The target is a putative tRNA (cytidine(34)-2'-O)-methyltransferase.

Target sequence: MKHKNIIVLVNPDIPYNTGNIGRTCVIANAELHLVKPLGFSLDDKYIKRAGMDYWQDIELTVWESLDEFSKFLEEKVESNEYQAIYCTTKAKKNIGELKIDRPAIIILGSESAGLPEDWMALHPDRCYRIPMSEHYRSLNLSNSEAIVLYEVLRQQGYPELH

Starting binder sequence: MITLDMLDDDTAHVTVDGRDYYAEIHKILKPEGPPYYAMLFDAAGNLTIDYLFLDEDEDGRLYPKPDENAF

This is the structural model for those sequences.
């Protein structure tokens, strides 16, 4: 596979979740992108606690705004280098309907608000949800990220992973 | 039923359906959305509720806010 998958967190609130996601990214050979504003400083002790020794090995990109990230995203999708996936509980399609044949950019929103609705509405075809029981709170962001990333990896045949 | 009684600027006693917790309160640095979240620990010091978003009323009192949006 020509490019690594990319995990993108838009406006994350909680540093402990970002640290856990960073750990998964290193283990799964994925890049991590963060879109400001962030709910925390990147020096926050809970990022390092959750990321452990893995945090120093992260391929990290930080975007100053959603608009800046959106320009990058649309360029990569228009060139067919990547396929974009928006993870949202509001999607009509579930992850079982996902079809992946190229590197993926997997985009998740904040713990408090999810992805911006107006932004998602520009591309409803990119939106997927994880099926969940309706009786409970939503999954932790790091769990949702891992589930979607590993469904993508399963379809790709786990490139360079054992 | 959730009750929250501040002990100082960064800590609180919290009950959730009659069970007692110690809360660490953290500021969220974003300009929009809930201004704080709490990590809830049991009496043994184990993290048992990883986060609970908090809002602030006009008198500065913190209270739990339902989170209707998720990733």
């Amino acid at each position: 596979m020509k490019h690594k998958n990319i995990i993108v967190l838009v406006n994350p609130d909680i540093p402990y979740n970002t640290g856990n996601i960073g750990r998964t990214c290193v283990i799964a050979n994925a890049e991590l992108h963060l879109v400001k504003p962030l709910g925390f400083s990147l020096d926050d002790k809970y990022i390092k606690r959750a990321g452990m020794d893995y945090w120093q090995d992260i391929e990290l990109t930080v975007w100053e705004s959603l608009d800046e990230f959106s320009k990058f995203l649309e360029e990569k999708v228009e060139s067919n280098e990547y396929q974009a996936i928006y993870c949202t509980t509001k999607a009509k399609k579930n992850i079982g309907e996902l079809k992946i044949d190229r590197p993926a950019i997997i985009i998740l929103g904040s713990e408090s608000a999810g992805l911006p609705e107006d932004w998602m509405a520009l591309h409803p075809d990119r939106c997927y949800r994880i099926p969940m029981s309706e009786h409970y709170r939503s999954l932790n962001l790091s769990n949702s990220e891992a589930i979607v990333l590993y469904e993508v990896l399963r379809q790709q045949g786990y490139p360079e992973l054992h | 039923m959730i009750t929250l009684d501040m002990l100082d600027d960064d800590t609180a006693h919290v009950t959730v359906d009659g069970r007692d917790y110690y809360a660490e309160i953290h500021k969220i640095l974003k300009p929009e959305g809930p201004p704080y979240y709490a990590m809830l620990f049991d009496a043994a010091g184990n993290l048992t509720i990883d986060y609970l978003f908090l809002d602030e009323d006009e008198d500065g009192r913190l209270y739990p806010k339902p989170d209707e949006n998720a990733f």

All structures and binding outcomes here are computed predictions, not measurements.

## Candidate 1

In the binder, His13 has no steady target contact, Glu24 hydrogen-bonds to target Tyr46, and Ile49 grazes target Arg137. What do you predict for target engagement after swapping His13 to Arg, Glu24 to Leu and Ile49 to Leu?

Prediction: Probably no change, so the starting design remains the incumbent. Arg13 stays unengaged and Leu24 loses the hydrogen bond. Leu49 may compensate, touching target Tyr16 and bonding through its backbone to target Asn140.

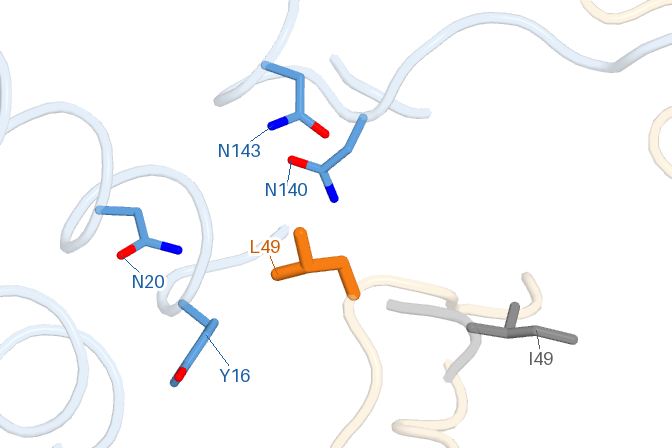
Ile49 to Leu, with the old side chain gray, the new one orange, and target residues including Tyr16 and Asn140 blue. In every panel, a dashed line is a polar contact in that particular model; the discussion ignores those that don't recur across predictions.

## Candidate 2

The binder's terminal Phe71 has no settled target contact. Would Phe71 to Tyr make the binder better?

Prediction: Probably not; it looks unchanged, and the incumbent stays. Tyr71 nestles among target residues including Thr89, Leu108 and Met132 and hydrogen-bonds to the target's Ile130 backbone, yet these contacts bring no evident benefit.

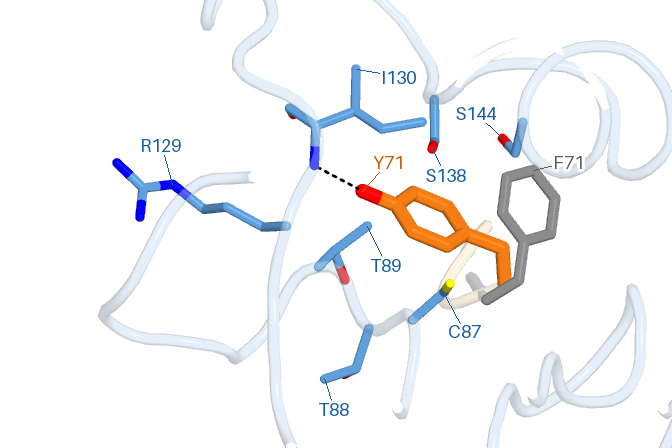
Phe71 to Tyr beside target Cys87, Thr89 and Ile130.

## Candidate 3

Binder strand residue Thr15 and loop residues Lys65 and Glu68 all lack steady target contacts. Does swapping Thr15 to Asn, Lys65 to Arg and Glu68 to Gln favour or disfavour binding?

Prediction: It favours modelled binding, and all three swaps enter the incumbent. None of the new residues steadily touches the target, so contacts do not explain the gain, and no single swap can be credited.

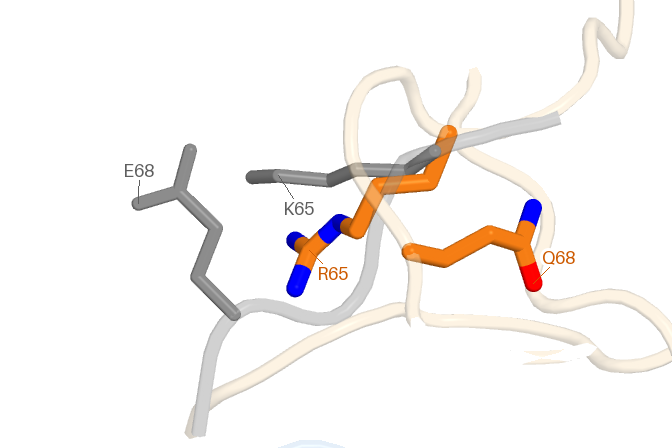
Glu68 to Gln and Lys65 to Arg, with no target residue close enough to draw.

## Candidate 4

Binder loop residue Pro34 rests on target Ser112. On a binder strand, Tyr37 meets target Ile14 and Pro15, and Met39 meets target Tyr16 and Tyr46. Do Pro34 to Thr, Tyr37 to Leu and Met39 to Ile render the binder less effective?

Prediction: Yes, it is expected to be far less effective, and the swaps are dropped. Thr34 only grazes target Ser112, Leu37 loses target Pro15, and Ile39 keeps both partners. Losing proline may loosen the loop, though the effects cannot be separated.

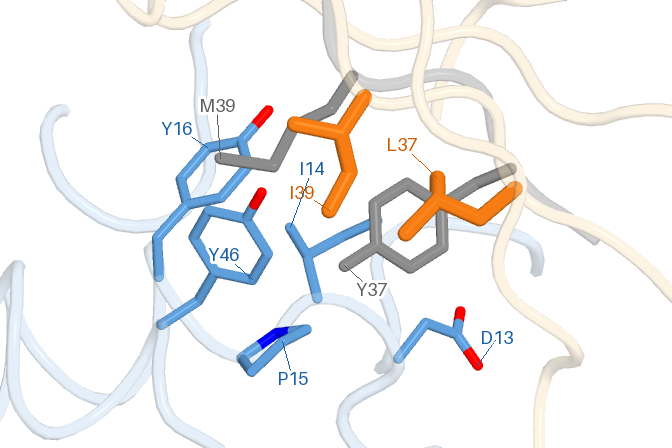
Met39 to Ile and Tyr37 to Leu near target Ile14, Pro15, Tyr16 and Tyr46.

## Candidate 5

Binder strand residue Tyr51 lies against target Ile14 and Glu111. What consequence does Tyr51 to Phe have for binding?

Prediction: None is expected, and Tyr51 stays. Phe51 keeps target Ile14 and trades target Glu111 for Tyr16, suggesting that the hydroxyl is dispensable.

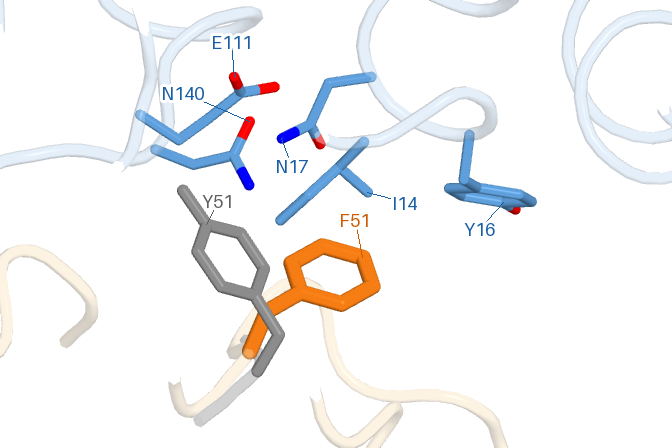
Tyr51 to Phe among target Ile14, Tyr16 and Glu111.

## Candidate 6

Binder Glu24 hydrogen-bonds to target Tyr46. Binder loop residue Leu29 touches target Gly39 and Phe40, bonding backbone to backbone with the glycine, and binder Phe71 now meets target Arg137. Which label fits Glu24 to Gln, Leu29 to Gln and Phe71 to Ala: beneficial, detrimental or neutral?

Prediction: Probably neutral, so the incumbent stands. Both glutamines preserve the earlier contacts, which may explain the tolerance, while Ala71 merely skims the target.

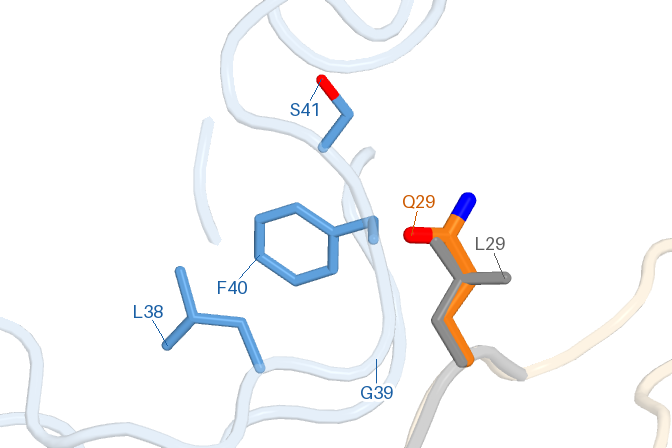
Leu29 to Gln beside target Gly39 and Phe40.

## Candidate 7

Binder strand residue Asp55 makes no lasting target contact. What do you predict for engagement after Asp55 to Leu?

Prediction: Probably stronger engagement, and Leu55 joins the incumbent. It has no steady contact either, so the effect is presumably indirect, perhaps because leucine suits a strand better. Elsewhere, binder Arg65 gains a hydrogen bond to the target's Ser112 backbone, and binder Phe71 leaves target Arg137.

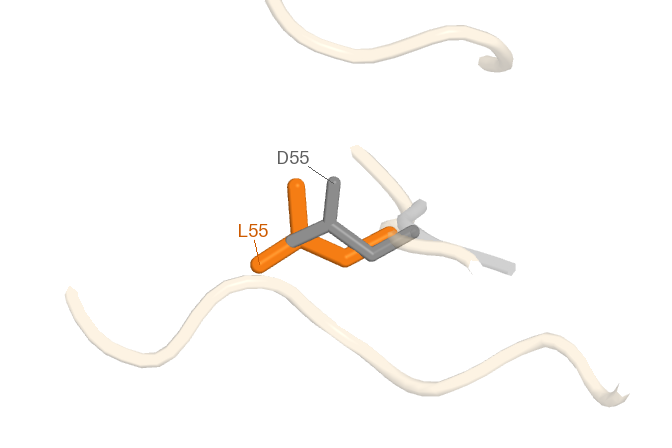
Asp55 to Leu, with no target residue near enough to show.

## Candidate 8

Binder Leu29 holds target Gly39 and Phe40, and binder Leu52 brushes target Arg137. Binder Lys30 forms a salt bridge with target Asp13, hydrogen-bonds to the target's Asn11 backbone and lies along target Pro37, Leu38 and Gly39. Would Leu29 to Pro, Lys30 to Arg and Leu52 to Met make the binder better?

Prediction: Probably not; it looks far worse and is discarded. Pro29, lacking an amide hydrogen, loses the backbone bond to target Gly39. Arg30 keeps the salt bridge but bonds to target Ser112 instead of Asn11, while Met52 changes little. Disrupted loop anchoring is a plausible cause.

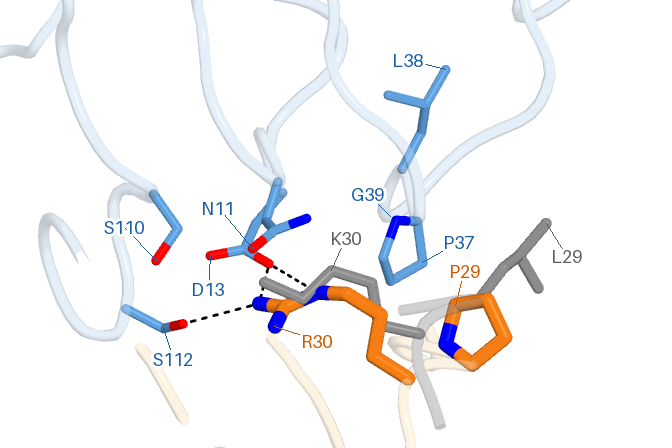
Lys30 to Arg and Leu29 to Pro near target Asn11, Asp13 and Gly39.

## Candidate 9

Binder Tyr37 covers target Ile14 and Pro15. Does Tyr37 to Met favour or disfavour binding?

Prediction: It does neither in the model, and Tyr37 stays. Met37 retains only target Ile14, while binder Leu47 gains target Tyr46 and Arg49. The ring appears replaceable.

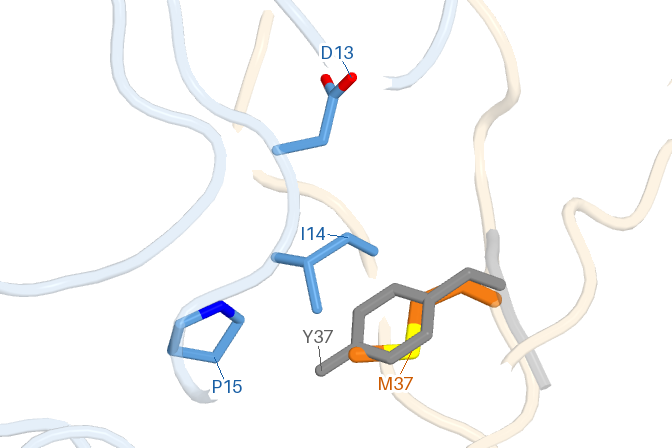
Tyr37 to Met beside target Ile14 and Pro15.

## Candidate 10

Binder Glu24 bonds to target Tyr46, binder Lys30 to target Asn11 and Asp13, and binder Arg65 to target Ser112. Do Glu24 to Leu, Lys30 to Asn and Arg65 to Lys render the binder less effective?

Prediction: Yes, it is predicted to be less effective, so the incumbent stays. All those bonds disappear, although Asn30 gains a backbone bond with target Leu38. The lost salt bridge may matter, but its effect is not isolated.

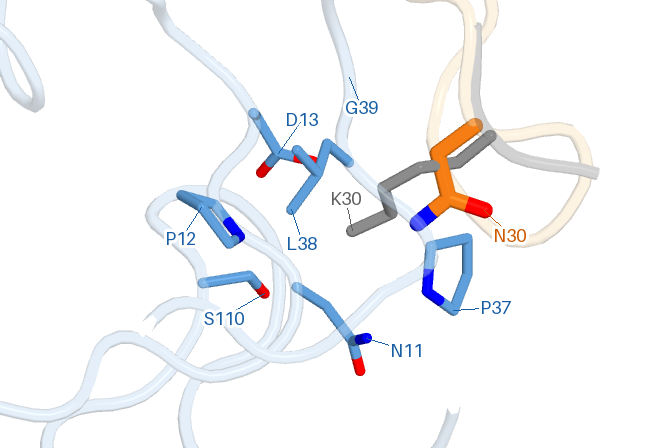
Lys30 to Asn near target Asn11, Asp13 and Leu38.

## Candidate 11

Binder Leu29 bonds to the target's Gly39 backbone and touches target Phe40. What consequence does Leu29 to Arg have for binding?

Prediction: None; computed binding is unchanged, and Leu29 stays. Arg29 preserves both contacts, consistent with an interaction that relies mainly on the backbone.

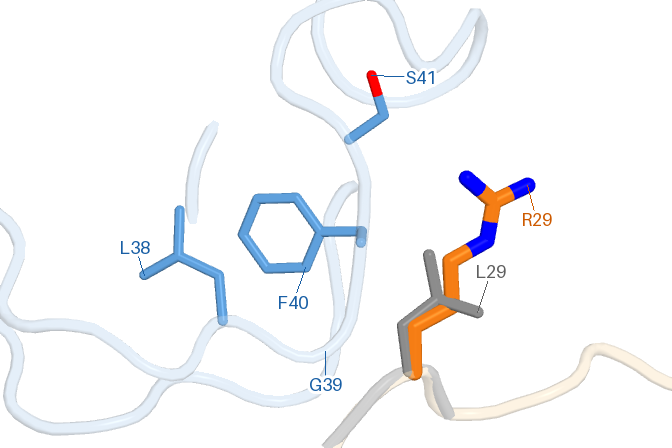
Leu29 to Arg alongside target Gly39 and Phe40.

## Candidate 12

Binder loop residue Leu47 leans on target Tyr16. Is Leu47 to Phe beneficial, detrimental or neutral?

Prediction: Probably neutral, and the swap is not kept. Phe47 meets the same tyrosine, so either hydrophobic side chain seems adequate. A new salt bridge from binder Asp50 to target Arg137 brings no apparent net gain.

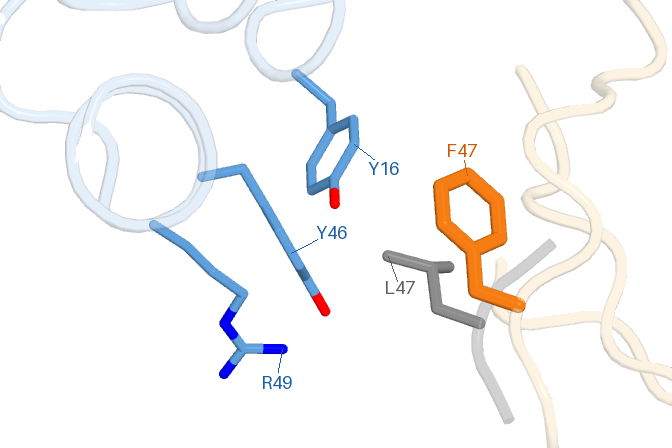
Leu47 to Phe near target Tyr16, Tyr46 and Arg49.

## Candidate 13

Binder Glu24 bonds to target Tyr46, binder Ile28 grazes target Asp13 and Gly39, and binder Tyr37 covers target Ile14 and Pro15. What do you predict for engagement after Glu24 to Lys, Ile28 to Val and Tyr37 to Gly?

Prediction: Probably much weaker engagement, so the incumbent stands. Val28 changes little, but Lys24 loses the hydrogen bond, Gly37 has no steady contact, and binder His26 leaves target Tyr46. Glycine may destabilise the strand, and the charge reversal may contribute.

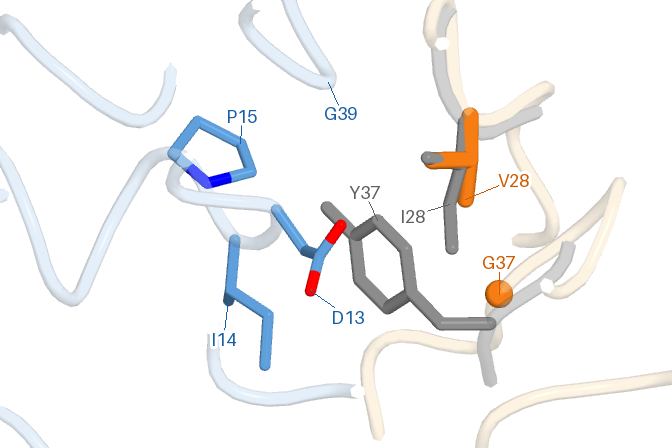
Tyr37 to Gly and Ile28 to Val near target Asp13, Ile14, Pro15 and Gly39.

## Candidate 14

Binder Lys30 pairs with target Asp13, binder Pro34 meets target Ser112, and binder Tyr37 meets target Ile14 and Pro15. Would Lys30 to Gln, Pro34 to Tyr and Tyr37 to Met make the binder better?

Prediction: Probably not; it looks much worse and is dropped. Gln30 replaces the salt bridge with a hydrogen bond, Tyr34 still touches target Ser112, and Met37 keeps target Ile14. Since Met37 alone is tolerated, the lost charge or lost proline is the likelier cause.

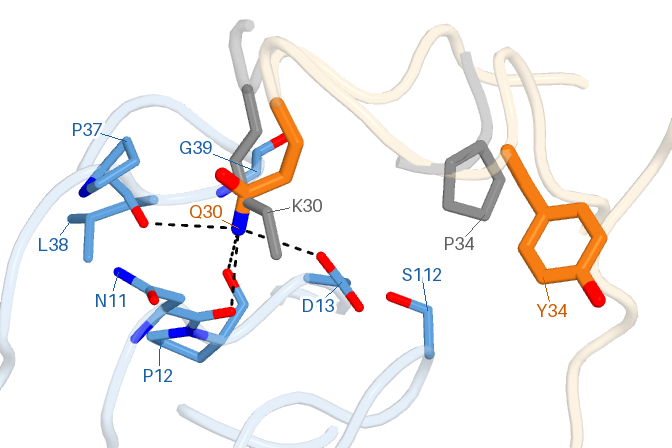
Lys30 to Gln and Pro34 to Tyr near target Asp13, Pro37 and Ser112.

## Candidate 15

Binder Leu29 sits against target Gly39 and Phe40. Does Leu29 to His favour or disfavour binding?

Prediction: It is expected to do neither, and Leu29 stays. His29 loses target Phe40 but keeps the backbone bond to target Gly39, apparently the more important contact.

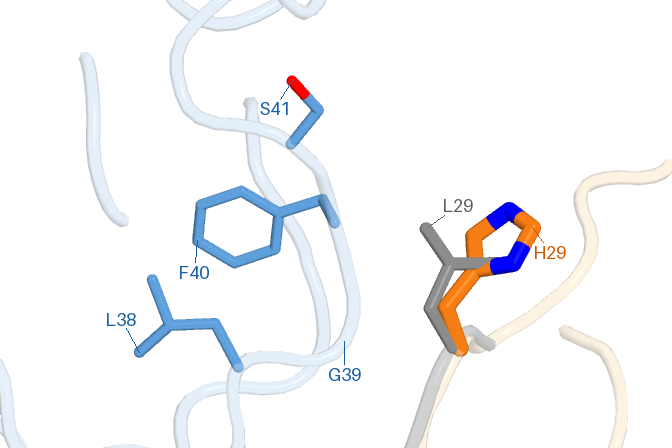
Leu29 to His beside target Gly39 and Phe40.

## Candidate 16

Binder Tyr37 rests against target Ile14 and Pro15. Does Tyr37 to Ser render the binder less effective?

Prediction: No; it is modelled as about equally effective, and the incumbent stays. Ser37 only brushes target Ile14. Other binder residues may compensate: Met39 reaches that isoleucine, and Glu24 gains a salt bridge with target Lys45.

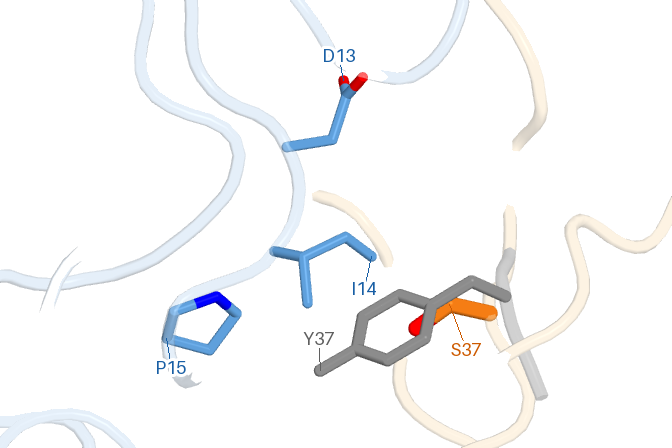
Tyr37 to Ser near target Ile14 and Pro15.

## Candidate 17

Binder loop residue Pro31 touches target Pro37. What consequence does Pro31 to Val have for binding?

Prediction: None is expected, and Pro31 stays. Val31 has no steady target contact, suggesting that the contact between the prolines contributes little.

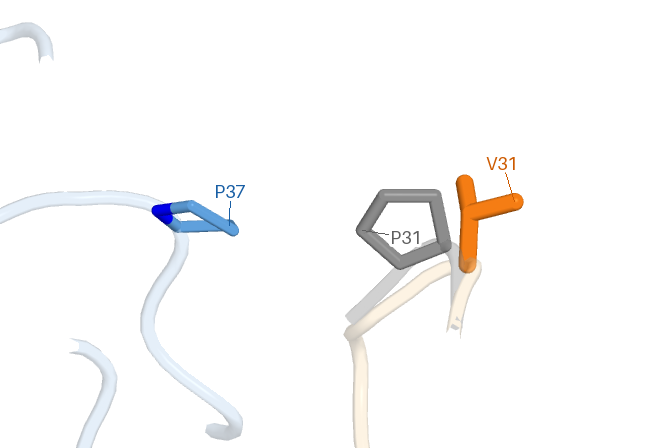
Pro31 to Val near target Pro37.

## Candidate 18

In the incumbent, binder loop residue Ile49 hydrogen-bonds through its backbone to target Asn140. Is Ile49 to Gly beneficial, detrimental or neutral?

Prediction: Probably beneficial, and Gly49 is carried forward. It only skims target Tyr16 and Asn140, and binder Met39 leaves target Tyr46. However, binder Leu47 gains target Arg49 and binder Ala70 gains target Ala113. Glycine's flexibility may let the binder settle more comfortably.

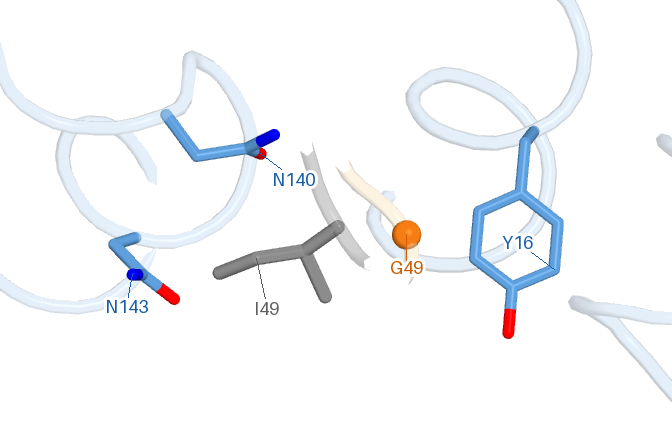
Ile49 to Gly beside target Tyr16 and Asn140.

## Candidate 19

Binder Tyr37 still covers target Ile14 and Pro15. What do you predict for engagement after Tyr37 to Phe?

Prediction: Probably no change, so Tyr37 stays. Phe37 keeps both nonpolar contacts, which seem not to need the hydroxyl.

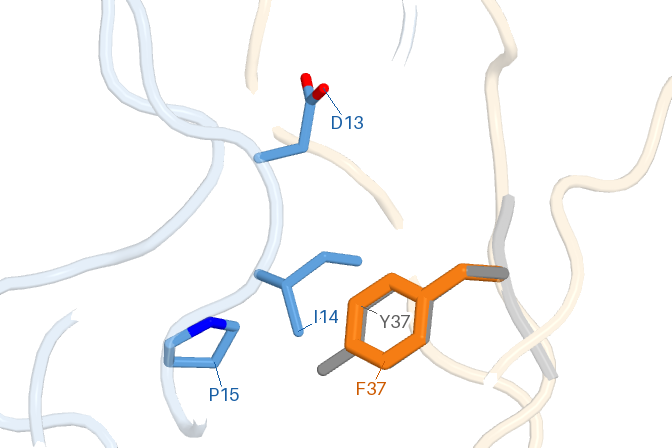
Tyr37 to Phe beside target Ile14 and Pro15.

## What the target wants

The best design is candidate 18, predicted to be far better than the start. It carries Thr15 to Asn, Ile49 to Gly, Asp55 to Leu, Lys65 to Arg and Glu68 to Gln.

Final binder sequence: MITLDMLDDDTAHVNVDGRDYYAEIHKILKPEGPPYYAMLFDAAGNLTGDYLFLLEDEDGRLYPRPDQNAF

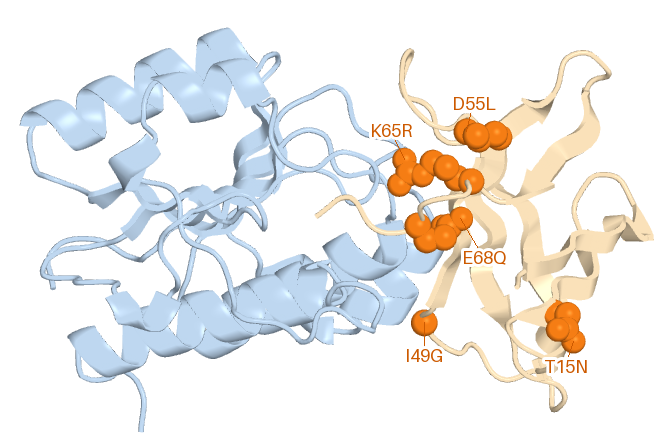
The final complex, with the target pale blue, the binder pale orange and the changed side chains as orange spheres.

The predictions favour a binder loop anchored by a backbone bond from position 29 to target Gly39 and by Lys30 reaching target Asn11 and Asp13. Leu, Gln, Arg and His all serve at position 29. Binder Tyr37, Tyr51 and Phe53 surround target Ile14, with Phe tolerated at 51 and Phe, Met or Ser at 37. Binder Glu24 and His26 meet target Tyr46, while hydrophobic binder residues 39 and 47 cover target Tyr16.

The predictions also favour binder Gly49, Leu55 and, as a group, Asn15, Arg65 and Gln68, although the gains may be indirect. They argue against proline at binder position 29, glycine at 37, and replacing Lys30 or Pro34, with the caution that each of these appears only alongside other swaps.